# Reading side-chain swaps in a minibinder for a PTS subunit IIA

The starting design is a 63-residue minibinder that lays two helices against its target, subunit IIA of a PTS sugar transporter from Oscillospiraceae. All structures and binding effects here are predicted by computer, not measured in a laboratory.

Target sequence: MNEKVNELPGILILSHGPLCTAMIESAKMIVGETPNVTALPFRAEDDLEQYGLRANAIYSAMPEGSIVLYDLFSGTPFNQMMARCGGRPIDGLCGASLPVLLDALSMRECMSGDALVRALEESAHAGIVNVRTFMQDTLQV

Starting binder: NQKEQREASLGFEQFSLKVLREIAKAGVEAGLSPEEIARTARPVLQELAKAFFRWFYEKFLKQ

A model of the two together, with the target as the first chain:
């Protein structure tokens, strides 16, 4: 089991500003350590091309079956990652959140790449709960 | 009382993630697709979360 840490699928998190960094810190509060998880925040002063090249370089250095989580579909981090991928397939999911990251940390031990992203795409909706409806249906208040 | 609430919440958060991991491991071993695994896990985890919060509400918040 411990020899698998260096082979765990990586998770690269791209976001406007420090959201990605904060999500990792929050995940650590719950799971402790998050090996092979890397944040690359996009800052207002960043050069777009250099951001995309760096994001791709980080992803390319990660283990096979690594995935990318993006804050916003069609946002700058996503657009620049895709603009610089050179036609390489990239396994990733937009709409990243703490529940998505936690699910990825749990499931990456037995899934990777496309399989992991497909599972996350399905599981992501479970973390979206209408609180009023929940209170009415479960607590009858 | 804050210490007890914090421990209960963290314990459940960690337990819930462990349950997901074990369902995923069993599903992969059984040959289930990623979507089937997630669909199997979702109702289990949702019912656990509902049960946990009902207990938490009664124990700490109602009074």
């Amino acid at each position: 089991m411990n020899e698998k840490v260096n082979e765990l699928p990586g998770i690269l998190i791209l976001s406007h500003g420090p959201l990605c960094t904060a999500m990792i810190e929050s995940a650590k509060m719950i799971v402790g350590e998050t090996p092979n998880v890397t944040a690359l925040p996009f800052r207002a002063e960043d050069d777009l091309e250099q951001y995309g090249l760096r994001a791709n370089a980080i992803y390319s250095a990660m283990p096979e079956g690594s995935i990318v989580l993006y804050d916003l579909f069609s946002g700058t981090p996503f657009n620049q990652m895709m603009a610089r991928c050179g036609g390489r397939p990239i396994d990733g999911l937009c709409g990243a959140s703490l529940p998505v990251l936690l699910d990825a940390l749990s499931m990456r031990e037995c899934m990777s790449g496309d399989a992991l992203v497909r599972a996350l795409e399905e599981s992501a909706h479970a973390g979206i709960v209408n609180v009023r409806t929940f209170m009415q249906d479960t607590l009858q208040v | 009382n804050q210490k007890e609430q914090r421990e209960a919440s963290l314990g459940f958060e960690q337990f819930s993630l462990k349950v997901l991991r074990e369902i995923a491991k069993a599903g992969v071993e059984a040959g289930l697709s990623p979507e089937e695994i997630a669909r199997t896990a979702r109702p289990v985890l949702q019912e656990l979360a509902k049960a946990f919060f009902r207990w938490f509400y009664e124990k700490f918040l109602k009074q």

Binder helix 1 runs past target I30 and along the stretch from L102 to M111. Helix 2 crosses target A115 to A126, forming salt bridges with R118 and E122, and reaches F134, T138 and L139. Each round makes one or more swaps in the best design so far and is compared with it.

## Round 1

What happens with A24F in helix 1 and P34W in helix 2?

Result: Computed binding goes down, and both swaps are dropped. Binder A24 grazes target M107, C110 and M111, while binder P34 rests against target A115, R118 and A119. With the aromatic rings in place, the binder cannot be positioned reliably. Crowding is plausible, but neither swap can be singled out.

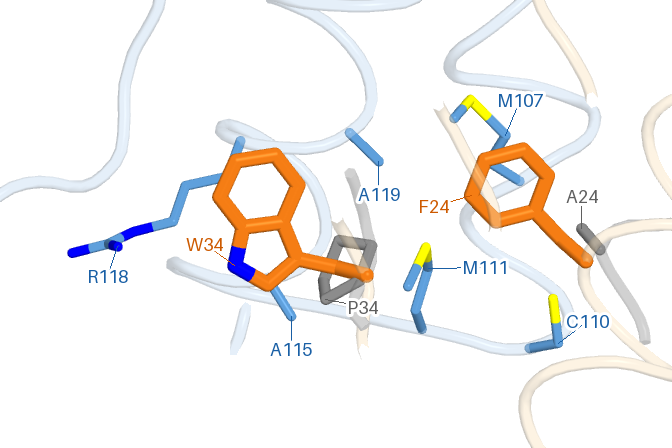
Binder swaps A24F and P34W near target M107, C110, M111, A115, R118 and A119, with old side chains gray, new ones orange and target residues blue. Throughout, dashed lines are the polar contacts of just the one model drawn; the discussion ignores those that don't recur across predictions.

## Round 2

Does T40I, in helix 2, make a difference?

Result: The modelled interaction is about the same, so T40 stays. Neither threonine nor the greasier isoleucine touches the target consistently. Binder Q46 picks up a contact with target A126, to no evident benefit.

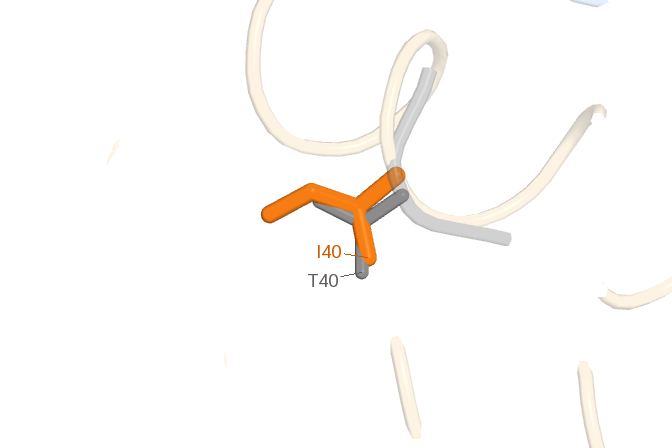
Binder swap T40I, with no target residue close enough to draw.

## Round 3

How does the design respond to Q2E and R6Q, early in helix 1?

Result: A predicted gain, and both swaps are carried forward. Neither position has a lasting contact with the target before or after, so contacts do not explain it. The helix's amino end becomes more negative, which generally suits a helix dipole and may steady the binder.

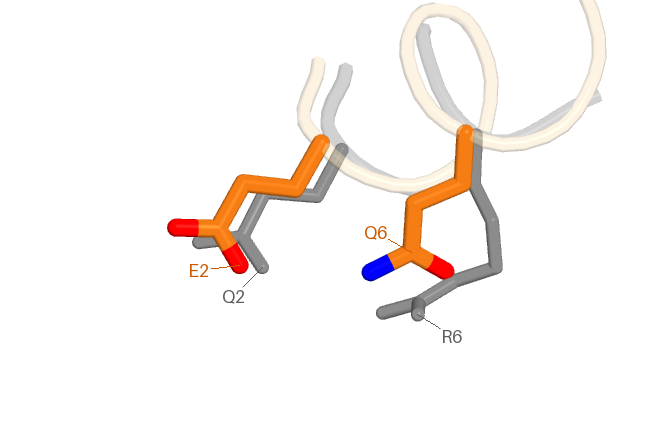
Binder swaps Q2E and R6Q, with no target residue within drawing range.

## Round 4

What does R21L do in helix 1?

Result: The modelled interaction gets stronger, and L21 is kept. Binder R21 lies against target S106 and E109 and forms a salt bridge with E109. Leucine retains only the nonpolar contact with E109. Binder L20 also loses touch with target S106, and binder V28 with target C110.

These losses do not account for the gain. Perhaps leucine covers the carbon stem of the glutamate well enough, while an exposed salt bridge, competing with water, is worth little.

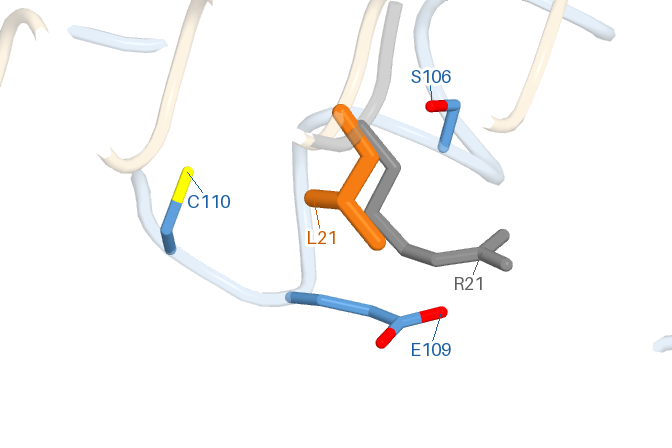
Binder swap R21L beside target S106, E109 and C110.

## Round 5

Does R39K, in helix 2, change the picture?

Result: Computed binding holds roughly level, and R39 remains. The arginine lies along target E122 and forms a salt bridge with it. Lysine keeps the positive charge and the contact but not the bridge, suggesting that this pairing is dispensable.

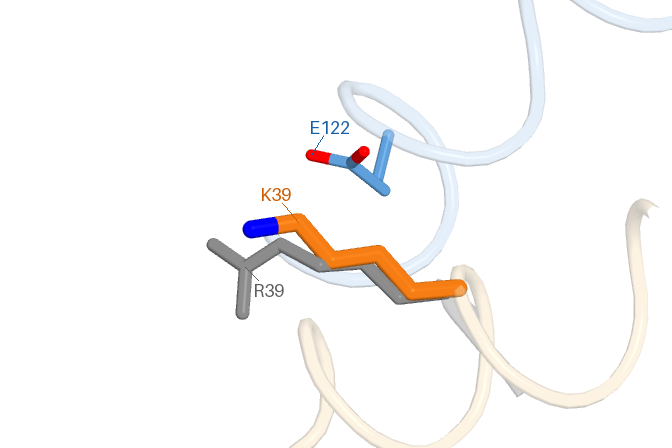
Binder swap R39K beside target E122.

## Round 6

What follows from Q14N in helix 1 with R42S in helix 2?

Result: There is no clear predicted change, and neither swap is adopted. Binder Q14 hydrogen-bonds to the backbone of target I30, and the shorter amide of N14 does the same. Binder R42 only brushes target H125 and A126, as serine brushes S123 and A126. Binder R54 loses its hydrogen bond to the target T138 backbone, without an obvious net cost.

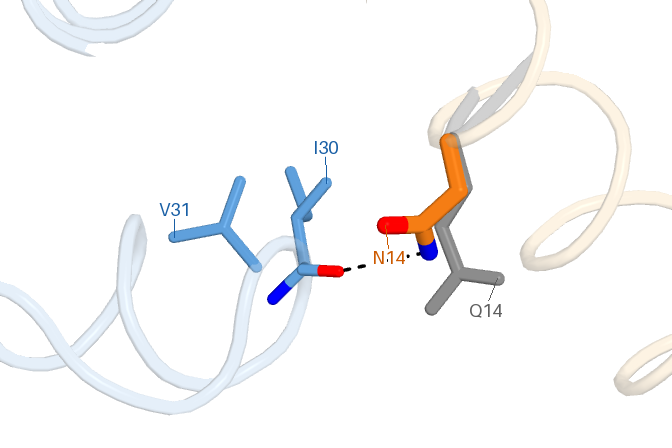
Binder swap Q14N beside target I30 and V31.

## Round 7

How do I37V and K50L, both in helix 2, fare?

Result: A predicted loss, so both are discarded. Binder position 37 touches target M111 as either isoleucine or valine. At position 50, lysine meets target F134, and leucine meets both F134 and T138. Valine may cover the methionine less fully, or losing the lysine's charge may matter, but the contacts do not settle it.

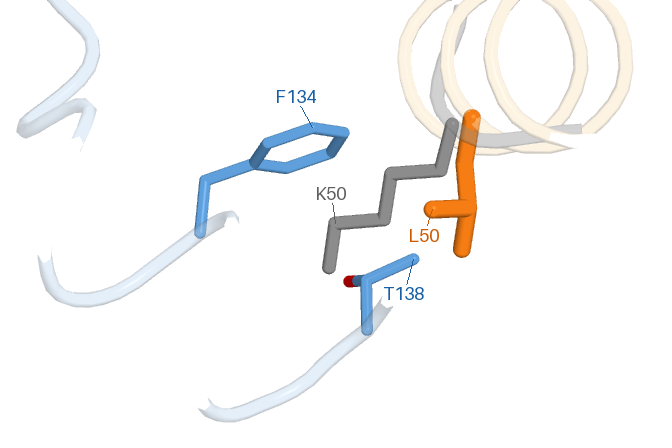
Binder swap K50L beside target F134 and T138.

## Round 8

What is the effect of R54I, late in helix 2?

Result: The modelled interaction gets weaker, and R54 stays. The arginine lies against target T138 and L139 and hydrogen-bonds to the T138 backbone. Isoleucine still touches T138, but it is shorter and has no side-chain donor, and both the bond and the L139 contact disappear. Binder V28 also loses target M111. Arginine's reach and polar tip probably both help here.

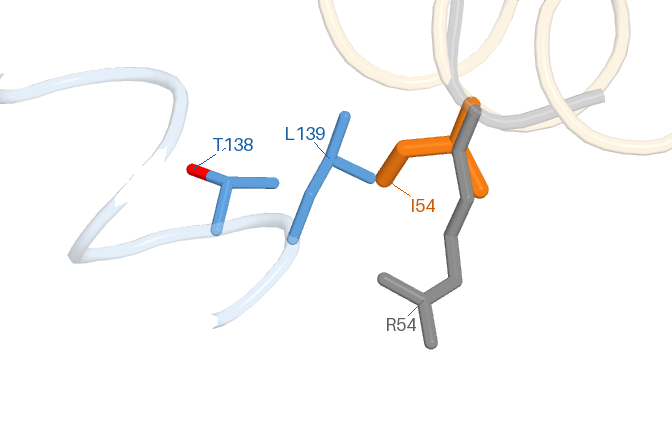
Binder swap R54I beside target T138 and L139.

## Round 9

What comes of A24R in helix 1 with Y57F in helix 2?

Result: Computed binding goes down sharply, and the pair is dropped. Beforehand, binder A24 sits against target M107 and binder Y57 against target L139. Afterwards, no dependable bound arrangement emerges. Y57F removes only a hydroxyl, whereas A24R puts a long, charged chain beside a methionine. That makes A24R the likelier cause, though this round does not isolate it.

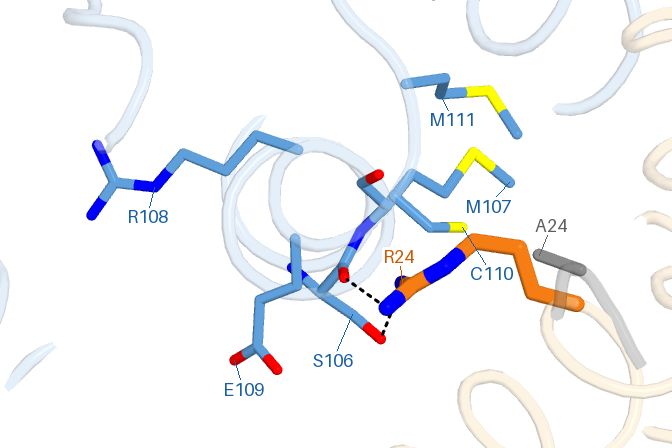
Binder swap A24R beside target S106 through M111.

## Round 10

How does P43K, within helix 2, turn out?

Result: Computed binding goes up, and K43 joins the best design so far. Neither residue makes a consistent target contact, so any explanation is indirect. A mid-helix proline lacks a backbone NH and tends to cause a kink. Lysine may allow a more regular helix that presents its other side chains better.

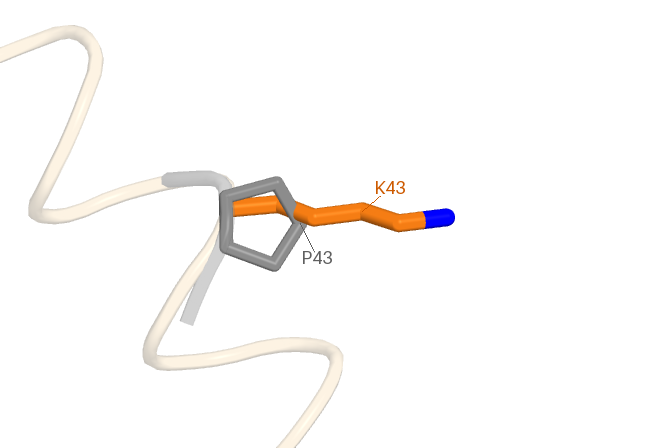
Binder swap P43K, with no target residue near enough to show.

## Round 11

What happens when L17F in helix 1 accompanies P34N in helix 2?

Result: A large predicted loss, and neither swap is kept. Binder L17 nestles against target L102, and its backbone hydrogen-bonds to target S106. Binder P34 covers target A115, R118 and A119. The variant has no trustworthy placement on the target. A bulky ring at 17, a polar amide at 34, or both could be responsible.

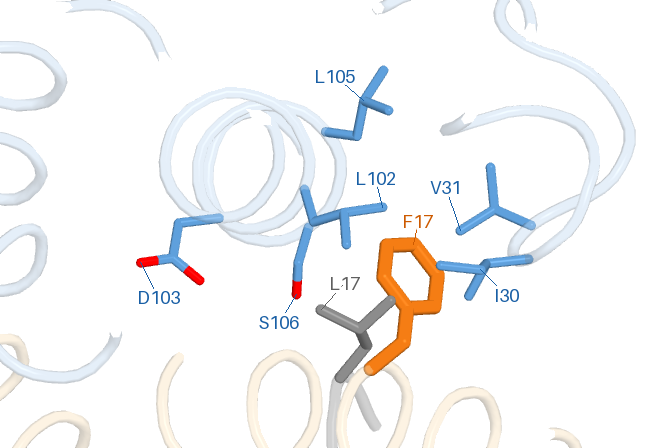
Binder swap L17F among target I30, V31, L102, D103, L105 and S106.

## Round 12

What does P34R do by itself, at the start of helix 2?

Result: The modelled interaction gets much weaker, so P34 stays. Proline's compact ring fits against target A115, R118 and A119, whereas the arginine variant cannot be placed with confidence. A long, positive side chain probably suits neither the small alanines nor the like charge of R118. Proline is also a natural fit for the first turn of a helix.

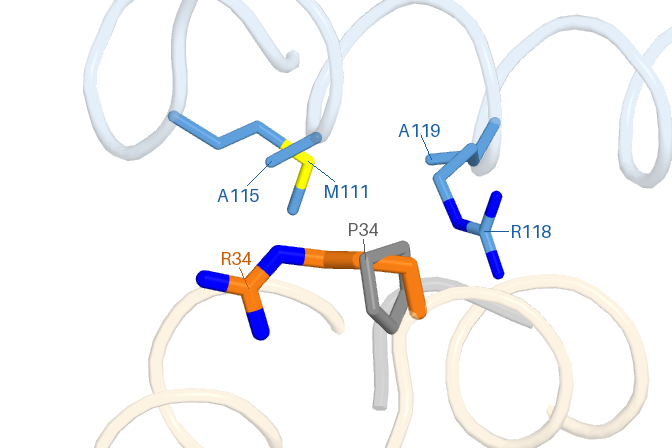
Binder swap P34R near target M111, A115, R118 and A119.

## Round 13

How does the binder fare with L20T in helix 1 and R54Y in helix 2?

Result: Computed binding falls steeply, and both swaps are discarded. Binder L20 spans target D103, S106 and M107, while the shorter threonine reaches only M107. At 54, tyrosine touches target L139 but gives up arginine's contact and backbone hydrogen bond with T138. Binder R42 gains target H125 and binder K50 gains target F134, without making up the difference. Either swap, or both, could drive the loss.

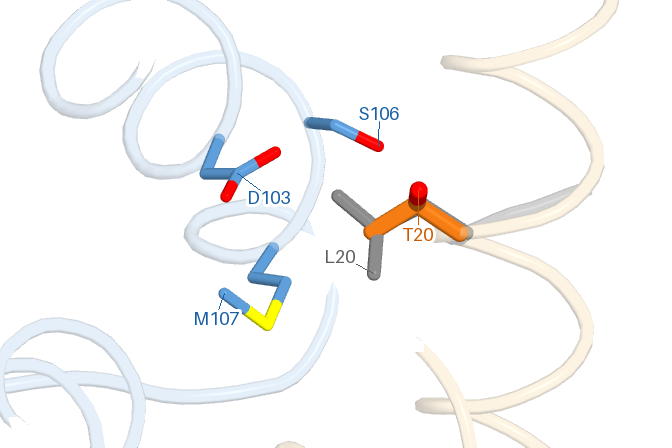
Binder swap L20T beside target D103, S106 and M107.

## Round 14

Does K50R, in helix 2, shift the prediction?

Result: Computed binding is essentially unchanged, and K50 remains. The lysine only skims target F134 and T138. Arginine settles against T138 and hydrogen-bonds to it, but the new bond may simply replace one with water.

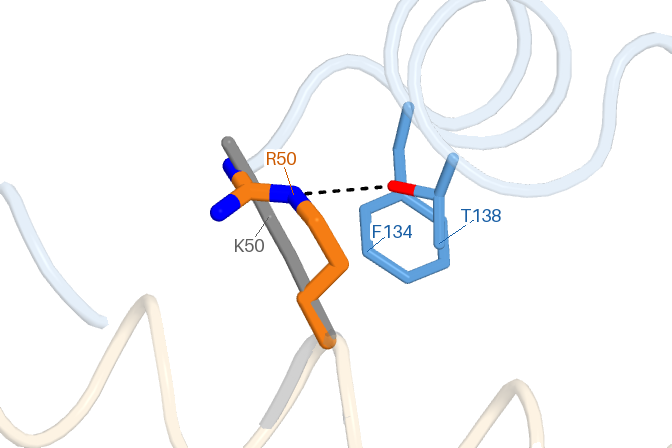
Binder swap K50R beside target F134 and T138.

## Round 15

What do E13Q and E29A do together in helix 1?

Result: A predicted gain, and both are carried forward. Binder E13 rests against target I30, which Q13 only grazes. Position 29 has no regular target contact either way. Binder L17 gains a close contact with target S106. Removing two negative charges may ease the approach to an acidic target, but the credit cannot be divided between the swaps.

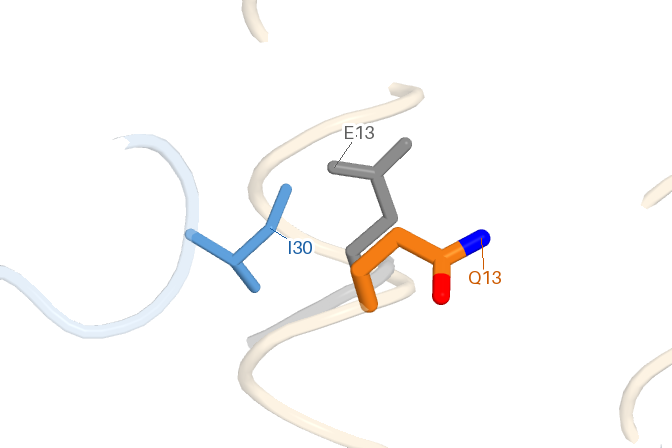
Binder swap E13Q beside target I30.

## Round 16

What follows from P34G and R54H, at opposite ends of helix 2?

Result: The modelled interaction weakens greatly, and the pair is dropped. Glycine at 34 retains only faint contact with target A115 and A119 and none with R118. Histidine at 54 still touches target L139 but lacks the hydrogen bond to the T138 backbone. Binder V28 loses target M111 too. Both ends of the helix appear to loosen, though their shares of the loss are unknown.

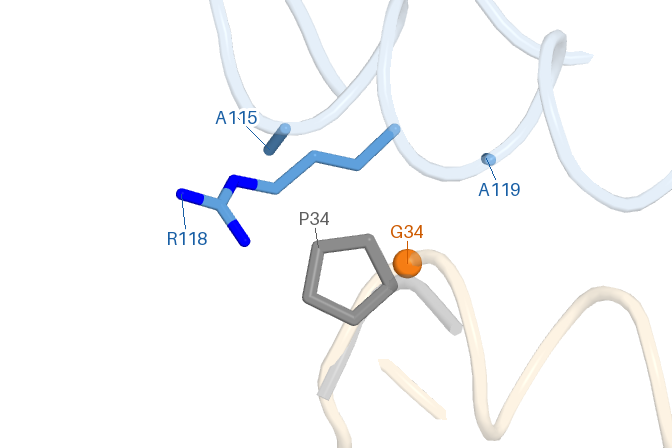
Binder swap P34G beside target A115, R118 and A119.

## Round 17

What does A24L do alone in helix 1?

Result: A large predicted loss, so A24 stays. Alanine touches target M107, and leucine extends to C110 and M111 as well. Binder P34 gains target M111 and binder K50 gains target F134, while binder L17 loses its close fit against target S106. Despite the added contacts, leucine probably wedges the helix out of position. Limited room would also fit the losses in the rounds with F24 and R24.

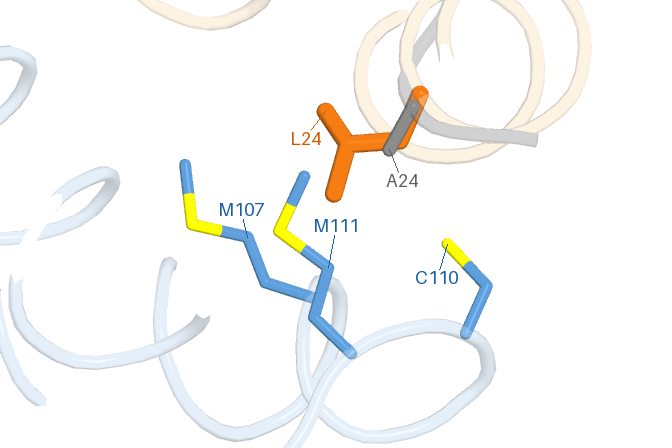
Binder swap A24L beside target M107, C110 and M111.

## Round 18

How does I37T, in helix 2, compare?

Result: The modelled interaction hardly moves, and I37 is retained. Threonine, though smaller and more polar, still meets target M111. It is close to valine in shape, which hints that K50L caused the loss in round 7, although neither of that round's swaps is tested alone.

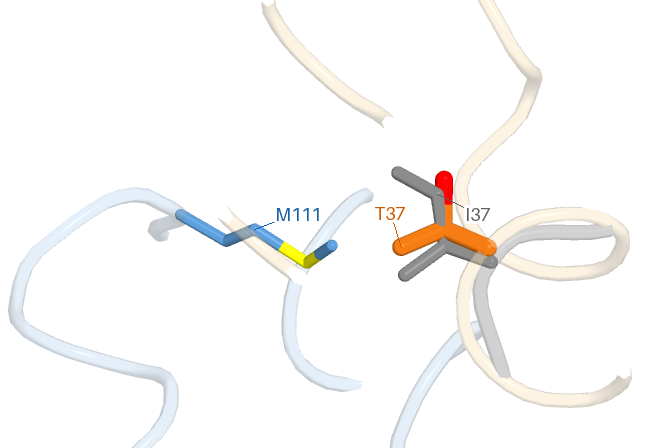
Binder swap I37T beside target M111.

## Round 19

What is the effect of E35N, early in helix 2?

Result: Computed binding goes down, and E35 stays. The glutamate lies against target R118 and forms a salt bridge with it. Shorter, neutral asparagine only brushes R118 and E122. Losing both the charge pairing and the close fit is the likely cost.

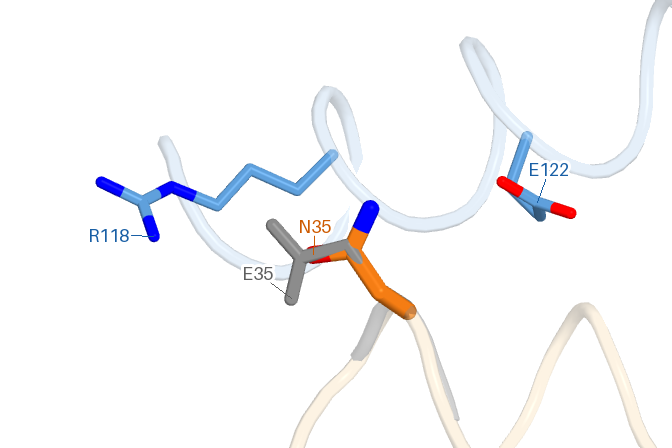
Binder swap E35N beside target R118 and E122.

## The final design

The best design overall is the one from round 15, carrying Q2E, R6Q, E13Q, R21L, E29A and P43K. It shows a large predicted gain over the start, and its interface is modelled with confidence.

Final binder: NEKEQQEASLGFQQFSLKVLLEIAKAGVAAGLSPEEIARTARKVLQELAKAFFRWFYEKFLKQ

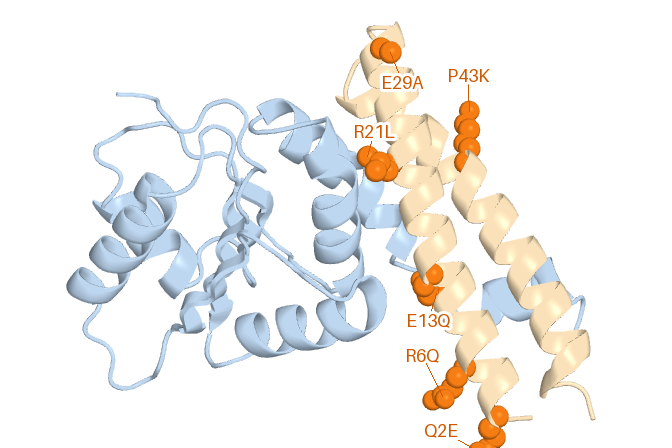
The final complex, with the target pale blue, the binder pale orange and side chains that differ from the start as orange spheres.

## What this target wants

Along helix 1, the predictions favor a mostly nonpolar face with little added bulk. Binder L17 meets target L102 and S106, L20 meets D103 and M107, and a small A24 fits against M107. Leucine is preferred to arginine at 21, beside target E109. Near target I30, binder L10 supplies nonpolar contact and an amide at 14 bonds to the backbone.

Along helix 2, they favor a compact P34 against target A115, R118 and A119, an acidic E35 paired with R118, and a long hydrogen-bond donor, R54, at the T138 backbone. The aromatic binder residues F53 and Y57 cover target L139, though neither is tested alone. Position 37 tolerates threonine, and 39 and 50 accept either lysine or arginine.

The predictions argue against enlarging A24, replacing P34 or R54, losing the E35 salt bridge, or leaving a proline at 43. Swaps at L17 and L20 also call for caution, although their losses come only in pairs. Extra contacts do not ensure stronger computed binding, and several predicted gains involve positions away from the interface.